The target was small ribosomal subunit protein eS24, or possibly one domain of it, from an unclassified Candidatus Bathyarchaeota archaeon.

Target sequence: MEVKKSSEKDNPLLKRKEVSFFIDHPSAGTPQLFEVRTALASMYGVSDDRVYVLNLTTLTGTNRTVGEAEVYDQAETTRVVLPKHIQLRNVQGRGRGGEKEAAKD

Starting nanobody, numbered sequentially along the chain: QVQLVESGGGLVQVGGSLRLSCVVSGSIDSYDYMGWYRQAPGKRREMVADIFRSGLIVYAGSVKGRFTISRDNAKKTSYLQMNNVKPEDTGVYYCRLVDDNDYWGQGTQVTVSS

Co-folded model of the target and the binder:
Amino acid sequence: MEVKKSSEKDNPLLKRKEVSFFIDHPSAGTPQLFEVRTALASMYGVSDDRVYVLNLTTLTGTNRTVGEAEVYDQAETTRVVLPKHIQLRNVQGRGRGGEKEAAKD
Amino acid sequence: QVQLVESGGGLVQVGGSLRLSCVVSGSIDSYDYMGWYRQAPGKRREMVADIFRSGLIVYAGSVKGRFTISRDNAKKTSYLQMNNVKPEDTGVYYCRLVDDNDYWGQGTQVTVSS
């Protein structure tokens, strides 16, 4: 299974791309947020710290997960415009130690 | 303690196919993802393909449609099927395993000749 773009909008004021995407997957294979973040970063040829997934929702009774993400021109912008809880959520579940749901919302 | 051993590298003609294998040995209970990376002389190591625990797969744009990553969890093995190879695919191919730590194999050489 792979991440597929539904739409993309350039936001020159905030120097980012705003991306809607979906993933068709087996029922048991729902991707974690950090996996989607890394996949999107690879698709855009950028480092992970320029990509943030805002939401990720598996549609009830389906094998489809949908979400929205932002791809920034520079990582520094994310520290100014993104809420801290979004930044922390994008790293949760990495490694076997992902006990910190990152730091709470 | 965790070791990654690549095999299957070698010489292949343009348009040909090659299959790389990476066996993971040692104690490892889980991981975030496994991947294949490559490095041509004088260039940075670049991602070729990643396969995540969930089964999510990512390919570099330059190999999408030509290469296929897969895994066999029972054998602790990752595979990279390289089809329709091009001269730019020449390089050292490294297996990667990511959990709390970042593990790399020693690499296997792939050389594409005309």

None of these binders was made or assayed, and all structures and effects on binding are computed predictions.

Trial 1 introduced I57->F in CDR2 and D99->W in CDR3 of the starting nanobody, and predicted binding was improved. F57 kept the backbone hydrogen bond that I57 had made with target M1 and added packing against target M1 and E2. D99 had only grazed target G95 and R96, whereas W99 lay against target G95 and formed a backbone hydrogen bond with G97. Elsewhere, binder F52 reached target A39, and binder G55 gained a backbone hydrogen bond to target M1. Either aromatic side chain may have helped by covering more surface. Both mutations were carried forward.

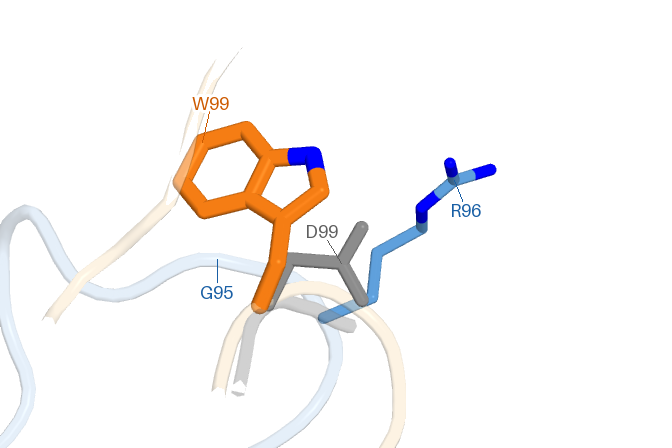
D99->W beside target G95 and R96, with the old side chain in gray, the new one in orange and target residues in blue. Throughout, dashed lines are the polar contacts of just the one model drawn; only those that persist from model to model count as bonds in the text.

Trial 2 combined D32->Y in CDR1 with G55->L in CDR2, and predicted binding was much weaker. D32 had packed against target F34 and R94, formed a salt bridge with R94 and hydrogen-bonded to the G95 backbone. G55 had bonded to target M1. The variant had no reliable pose, possibly because tyrosine removed the charge pairing or leucine crowded a position suited to glycine.

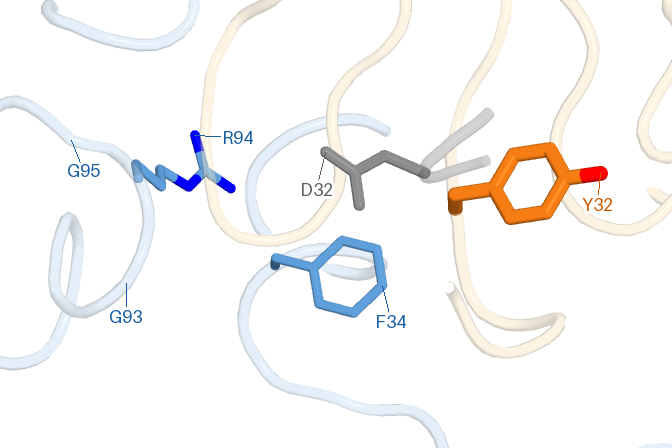
D32->Y with target F34, G93, R94 and G95.

In trial 3, G55->N and V58->Y in CDR2, together with D100->H in CDR3, were expected to reduce affinity sharply. V58 had rested against A39 and S42 on a target helix, G55 had bonded to target M1, and D100 had been at the fringe of target R96 and G97. The complex could not be modelled with confidence. Added bulk in CDR2 was a plausible cause, although the mutations could not be separated.

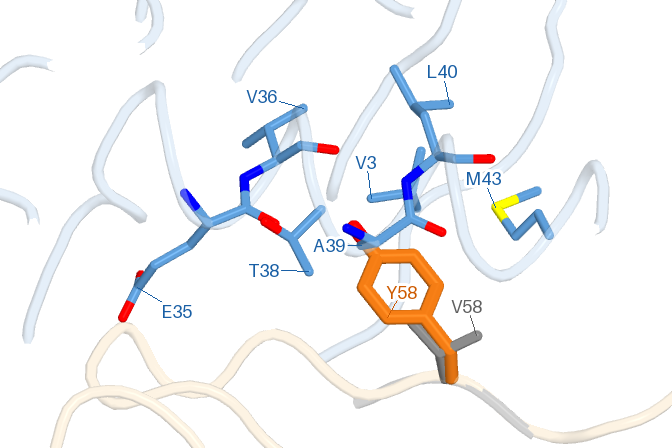
V58->Y, overlaid on the earlier pose, near target E35, T38, A39 and M43.

Trial 4 made the single CDR1 mutation Y33->R, giving a design expected to be a weaker binder. Y33 had packed against target T38, which the arginine hardly reached, and the neighboring binder D32 lost its salt bridge with target R94. In this pose, arginine apparently gave up the ring's packing without finding a charged partner.

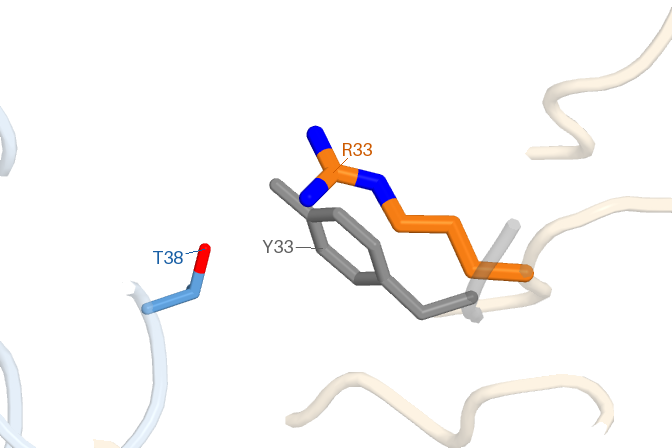
Y33->R next to target T38.

Trial 5 combined Y33->R with D50->W in CDR2 and V98->W in CDR3, and predicted binding was stronger. The nanobody shifted on the target, and R33 now formed a salt bridge with target E101 in place of the tyrosine's packing on T38. W50 retained the hydrogen bond that D50 had made with target S42 and also packed against T38, A39 and S42. Position 98 remained peripheral, moving from slight contact with target R94 to slight contact with E101.

Binder Y31 gained packing on target E35, and binder W99 on target F34 and T38, while binder D32 lost its packing on target F34 and R94 and its salt bridge. Since R33 alone had been unfavorable, one or both tryptophans probably supplied the gain or allowed a pose in which arginine was useful. All three mutations were kept.

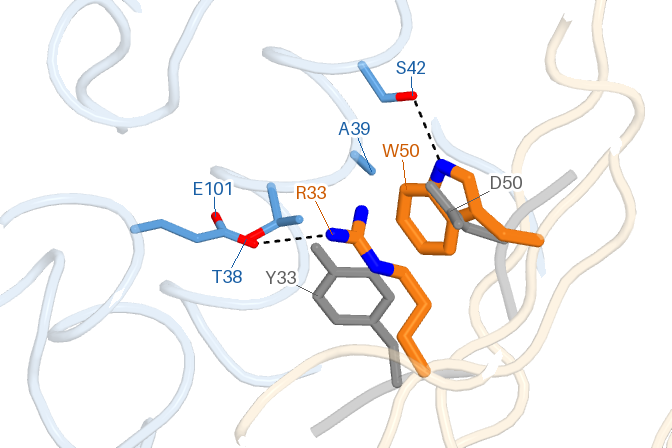
D50->W and Y33->R with target T38, A39, S42 and E101.

For trial 6, D29->Q in CDR1 and W98->Y in CDR3, predicted binding was greatly reduced. Neither residue at position 29 made a lasting contact. Y98 hydrogen-bonded to the backbone of target G98, where W98 had only brushed target E101, but the pose moved. Binder Y31 lost target E35, and binder W50 lost its packing on target A39 and its hydrogen bond to S42. The new bond evidently did not compensate for the looser hold on that helix.

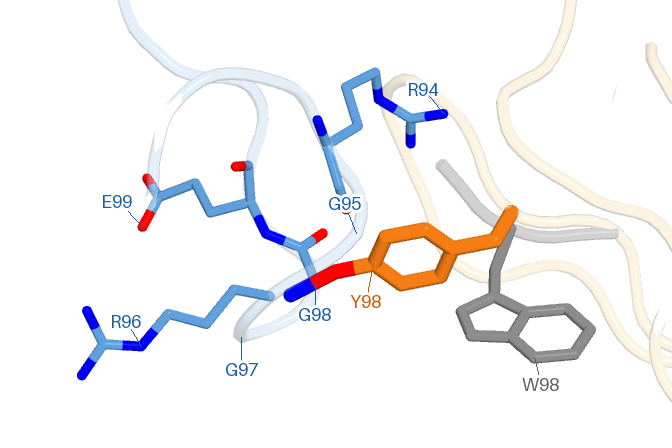
W98->Y beside target residues R94 to E99, with the old binder superposed on the new pose.

Trial 7 placed F52->T and L56->Y in CDR2, and the variant was expected to be a far weaker binder. F52 had covered target E35 and T38, and L56 had packed against target M1, E2 and E35. No dependable pose emerged. Threonine may have been too small to replace the ring, or tyrosine poorly shaped for the space between the target's N-terminus and helix.

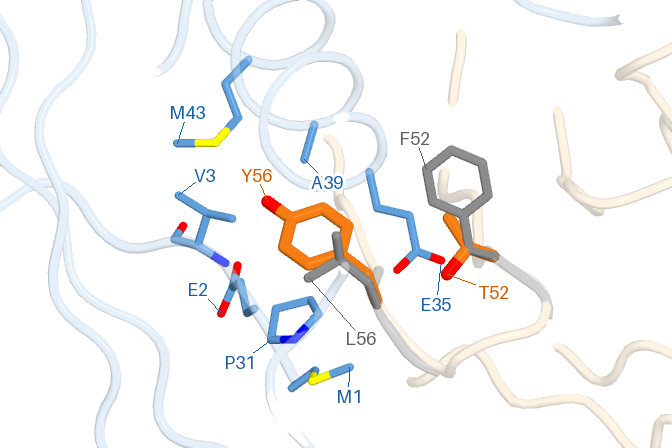
L56->Y and F52->T, overlaid on the earlier pose, near target M1, E2, V3, E35 and A39.

With D29->Y, R33->S and F57->M in trial 8, predicted binding fell steeply. D29 had made no steady contact, but R33 had paired with target E101, and F57 had lain against target M1 and E2. The variant could not be placed reliably. Serine cannot form a salt bridge and methionine lacks a flat ring, so either could have contributed.

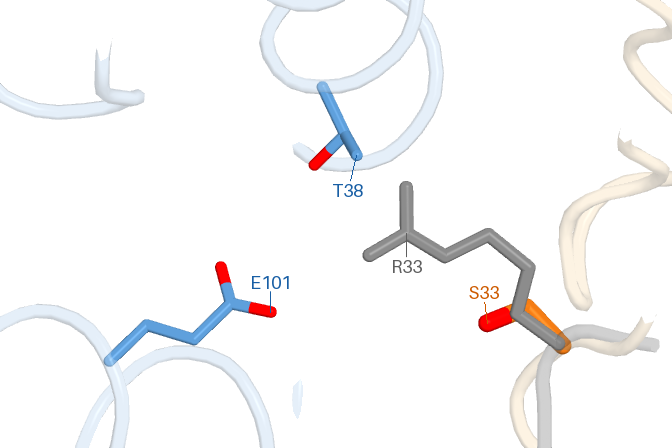
R33->S, overlaid on the earlier pose, with target T38 and E101.

Trial 9 paired F52->Y with G55->D, which was expected to reduce affinity substantially. The packing of F52 on target E35 and T38 and the bond from G55 to target M1 gave way to an uncertain pose. Tyrosine added only a hydroxyl, whereas aspartate brought both a side chain and a negative charge to a loop near target E2 and E35. Neither was tested alone.

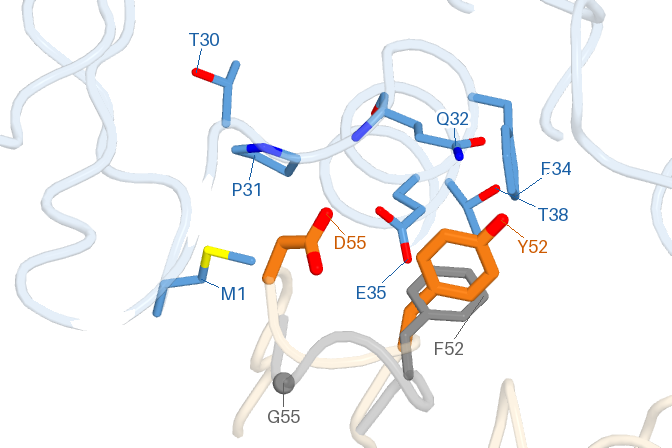
F52->Y and G55->D, overlaid on the earlier pose, near target M1, P31, F34, E35 and T38.

In trial 10, the single CDR1 mutation Y31->N was expected to enhance affinity. Y31 had packed against target E35, whereas N31 hydrogen-bonded to the backbone of target G93 and R94. Glycine-rich loops leave their backbone accessible, and a short amide probably suited this one better than the tyrosine ring had suited the glutamate. This variant became the best design so far.

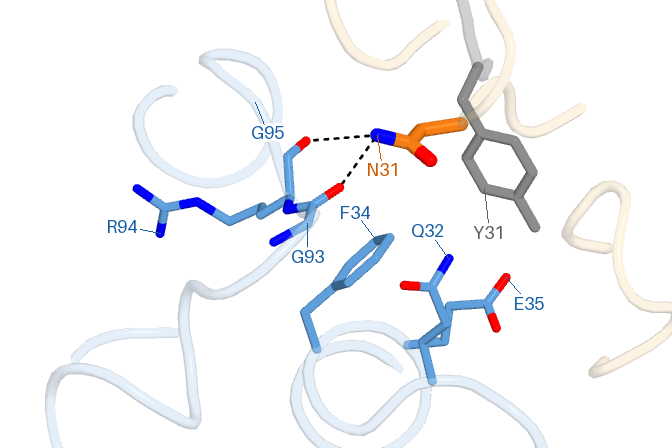
Y31->N with target F34, E35, G93, R94 and G95.

Trial 11 introduced L56->Q and D100->Y, and predicted binding was far weaker. In the best design so far, L56 packed against target M1, E2, E35 and A39, while D100 hydrogen-bonded to the backbone of target R96 and G97 and, through its own backbone, to target K100. The variant had no trustworthy pose. Glutamine may have been too polar for the leucine's site, or tyrosine too bulky at position 100.

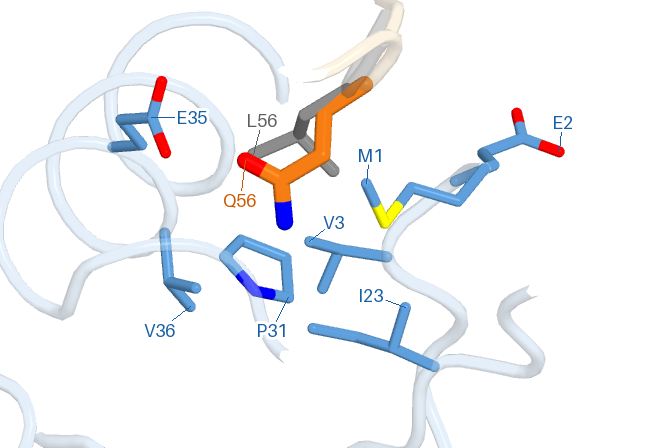
L56->Q, overlaid on the earlier pose, among target M1, E2, V3, I23, P31, E35 and V36.

Trial 12 made G55->Y on its own, and predicted binding was strongly reduced. G55 had hydrogen-bonded to target M1, backbone to backbone, and with tyrosine no binding mode was well defined. Leucine, asparagine and aspartate here had accompanied the same result, suggesting that the loop needed glycine's small size or its freedom to adopt unusual backbone angles.

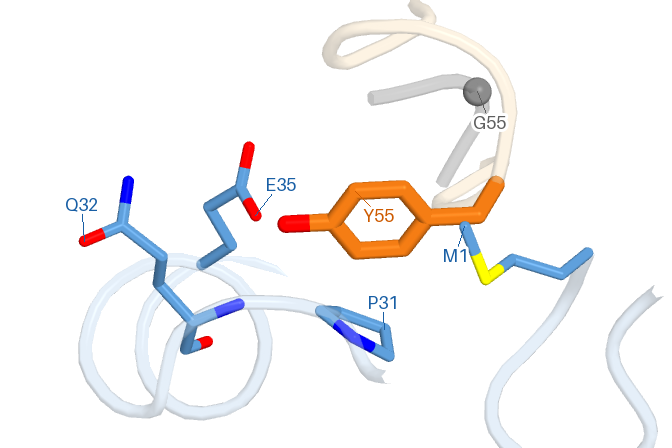
G55->Y, overlaid on the earlier pose, near target M1, P31, Q32 and E35.

The single mutation in trial 13, F52->L, gave a design expected to be a much weaker binder. L52 still packed against target E35 but no longer against T38, and binder W99 lost its packing on target G98. Hydrophobicity alone therefore seemed insufficient, and the phenyl ring was probably needed to span this turn of the helix.

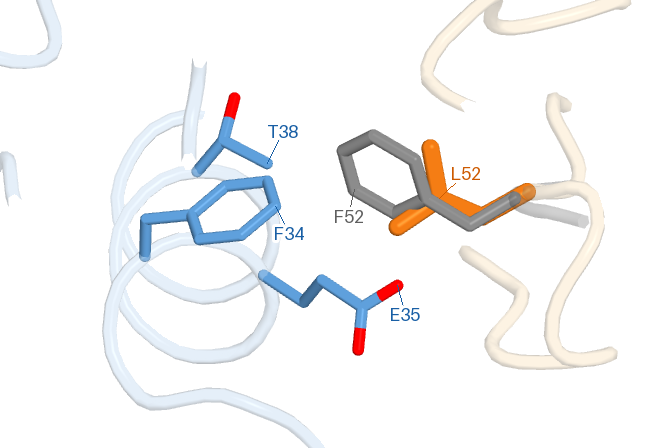
F52->L against target F34, E35 and T38.

Trial 14 combined L56->F, F57->W and D100->S, and predicted binding was markedly weaker. F56 kept the leucine's contacts with target M1, E2 and A39, lost E35 and added V3, I23, P31 and V36. W57 made the same contacts as F57. S100 lost the aspartate's hydrogen bonds and only grazed target G97, while binder W99 gained a backbone hydrogen bond to target G98. With gains as well as losses, the contacts did not clearly explain so large a decline.

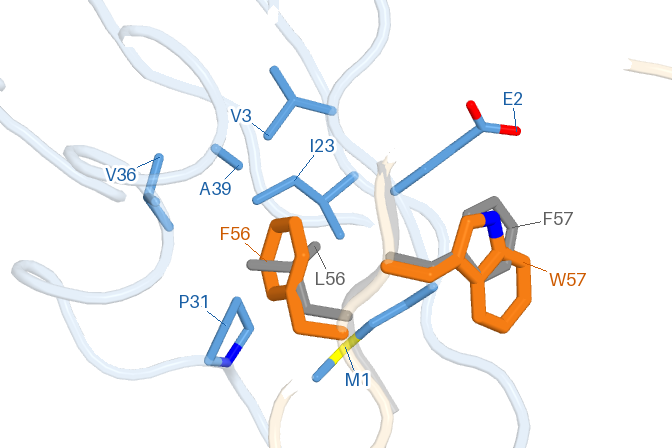
L56->F and F57->W with target M1, E2, V3, I23, P31, V36 and A39.

After D100->L in trial 15, predicted binding was essentially unchanged. Leucine exchanged the hydrogen bonds to target R96, G97 and K100 for packing against R96, and binder W99 again bonded to the target G98 backbone. These gains appeared to balance the losses. The aspartate's bonds were thus replaceable, and their loss alone might not account for trials 11 and 14. D100 was retained.

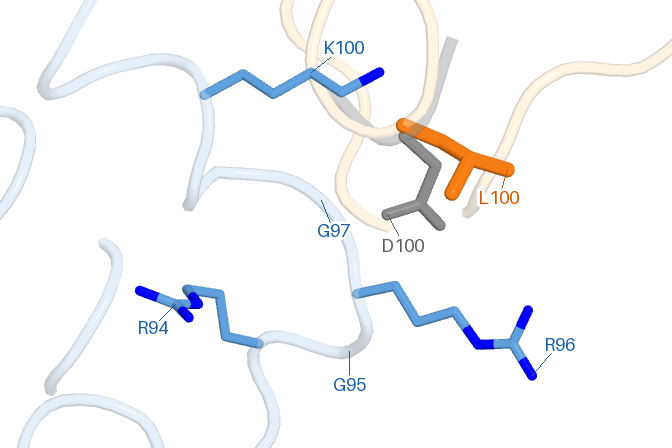
D100->L beside target R94, G95, R96, G97 and K100.

Trial 16 brought together F52->E, G55->Y and, in CDR3, N101->D, and these were expected to reduce affinity severely. F52 and G55 had held the target's helix and N-terminus, respectively, while N101 had scarcely met target K100. The pose could not be established. G55->Y had been enough to produce this result alone, and E52 may have added repulsion from target E35.

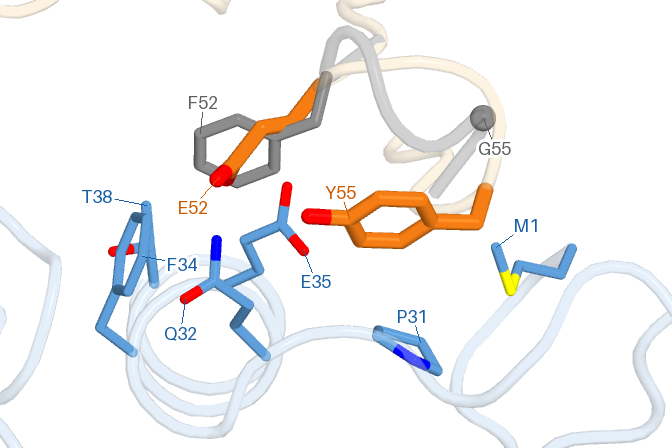
F52->E and G55->Y, overlaid on the earlier pose, near target M1, F34, E35 and T38.

In trial 17, F52->Y, L56->Q and F57->L left predicted binding much weaker. The original residues had together covered target M1, E2, E35, T38 and A39, and the variant had no convincing pose. Added polarity at positions 52 and 56 or the missing ring at 57 could have been responsible.

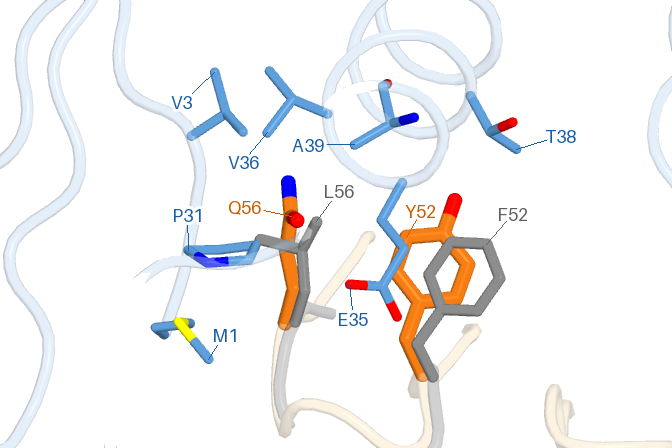
L56->Q and F52->Y, overlaid on the earlier pose, near target M1, V3, E35, T38 and A39.

The best design overall was that of trial 10, carrying Y31->N, Y33->R, D50->W, I57->F, V98->W and D99->W. Its interface was modelled with confidence, and it was expected to be a far stronger binder than the starting nanobody.

Final sequence: QVQLVESGGGLVQVGGSLRLSCVVSGSIDSNDRMGWYRQAPGKRREMVAWIFRSGLFVYAGSVKGRFTISRDNAKKTSYLQMNNVKPEDTGVYYCRLWWDNDYWGQGTQVTVSS

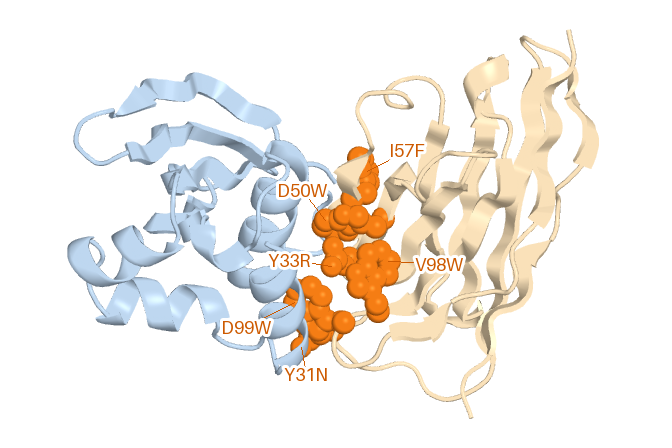
The final complex, with the target in pale blue, the binder in pale orange and side chains that differ from the start as orange spheres.

The predictions favored a binder that engaged three parts of eS24. On the target helix from F34 to M43, they favored aromatic and aliphatic packing, with binder W50 on target T38, A39 and S42, binder F52 on target E35 and T38, and binder V58 on target A39 and S42. Binder S54 added a hydrogen bond to target E35. At the target's N-terminus, they favored backbone hydrogen bonds from binder G55 and F57 to target M1, hydrophobic packing by binder L56 and F57, and a salt bridge from framework K64 to target E2.

Along the target's glycine-rich stretch from G93 to E101, the predictions favored a short amide at binder position 31 to bond with the backbone, and a tryptophan at 99 that also reached target F34 and T38. Binder R33 and W98 both bonded to target E101, although arginine was favored only in the company of the tryptophans introduced with it. Binder position 100 accepted aspartate or leucine.

The clearest changes to avoid were replacing binder G55 or removing the ring of F52, each supported by a single mutation. Polar or larger residues at binder position 56 were also disfavored, though only tested in combination. Added contacts did not reliably improve predicted binding when existing contacts with the target helix were lost.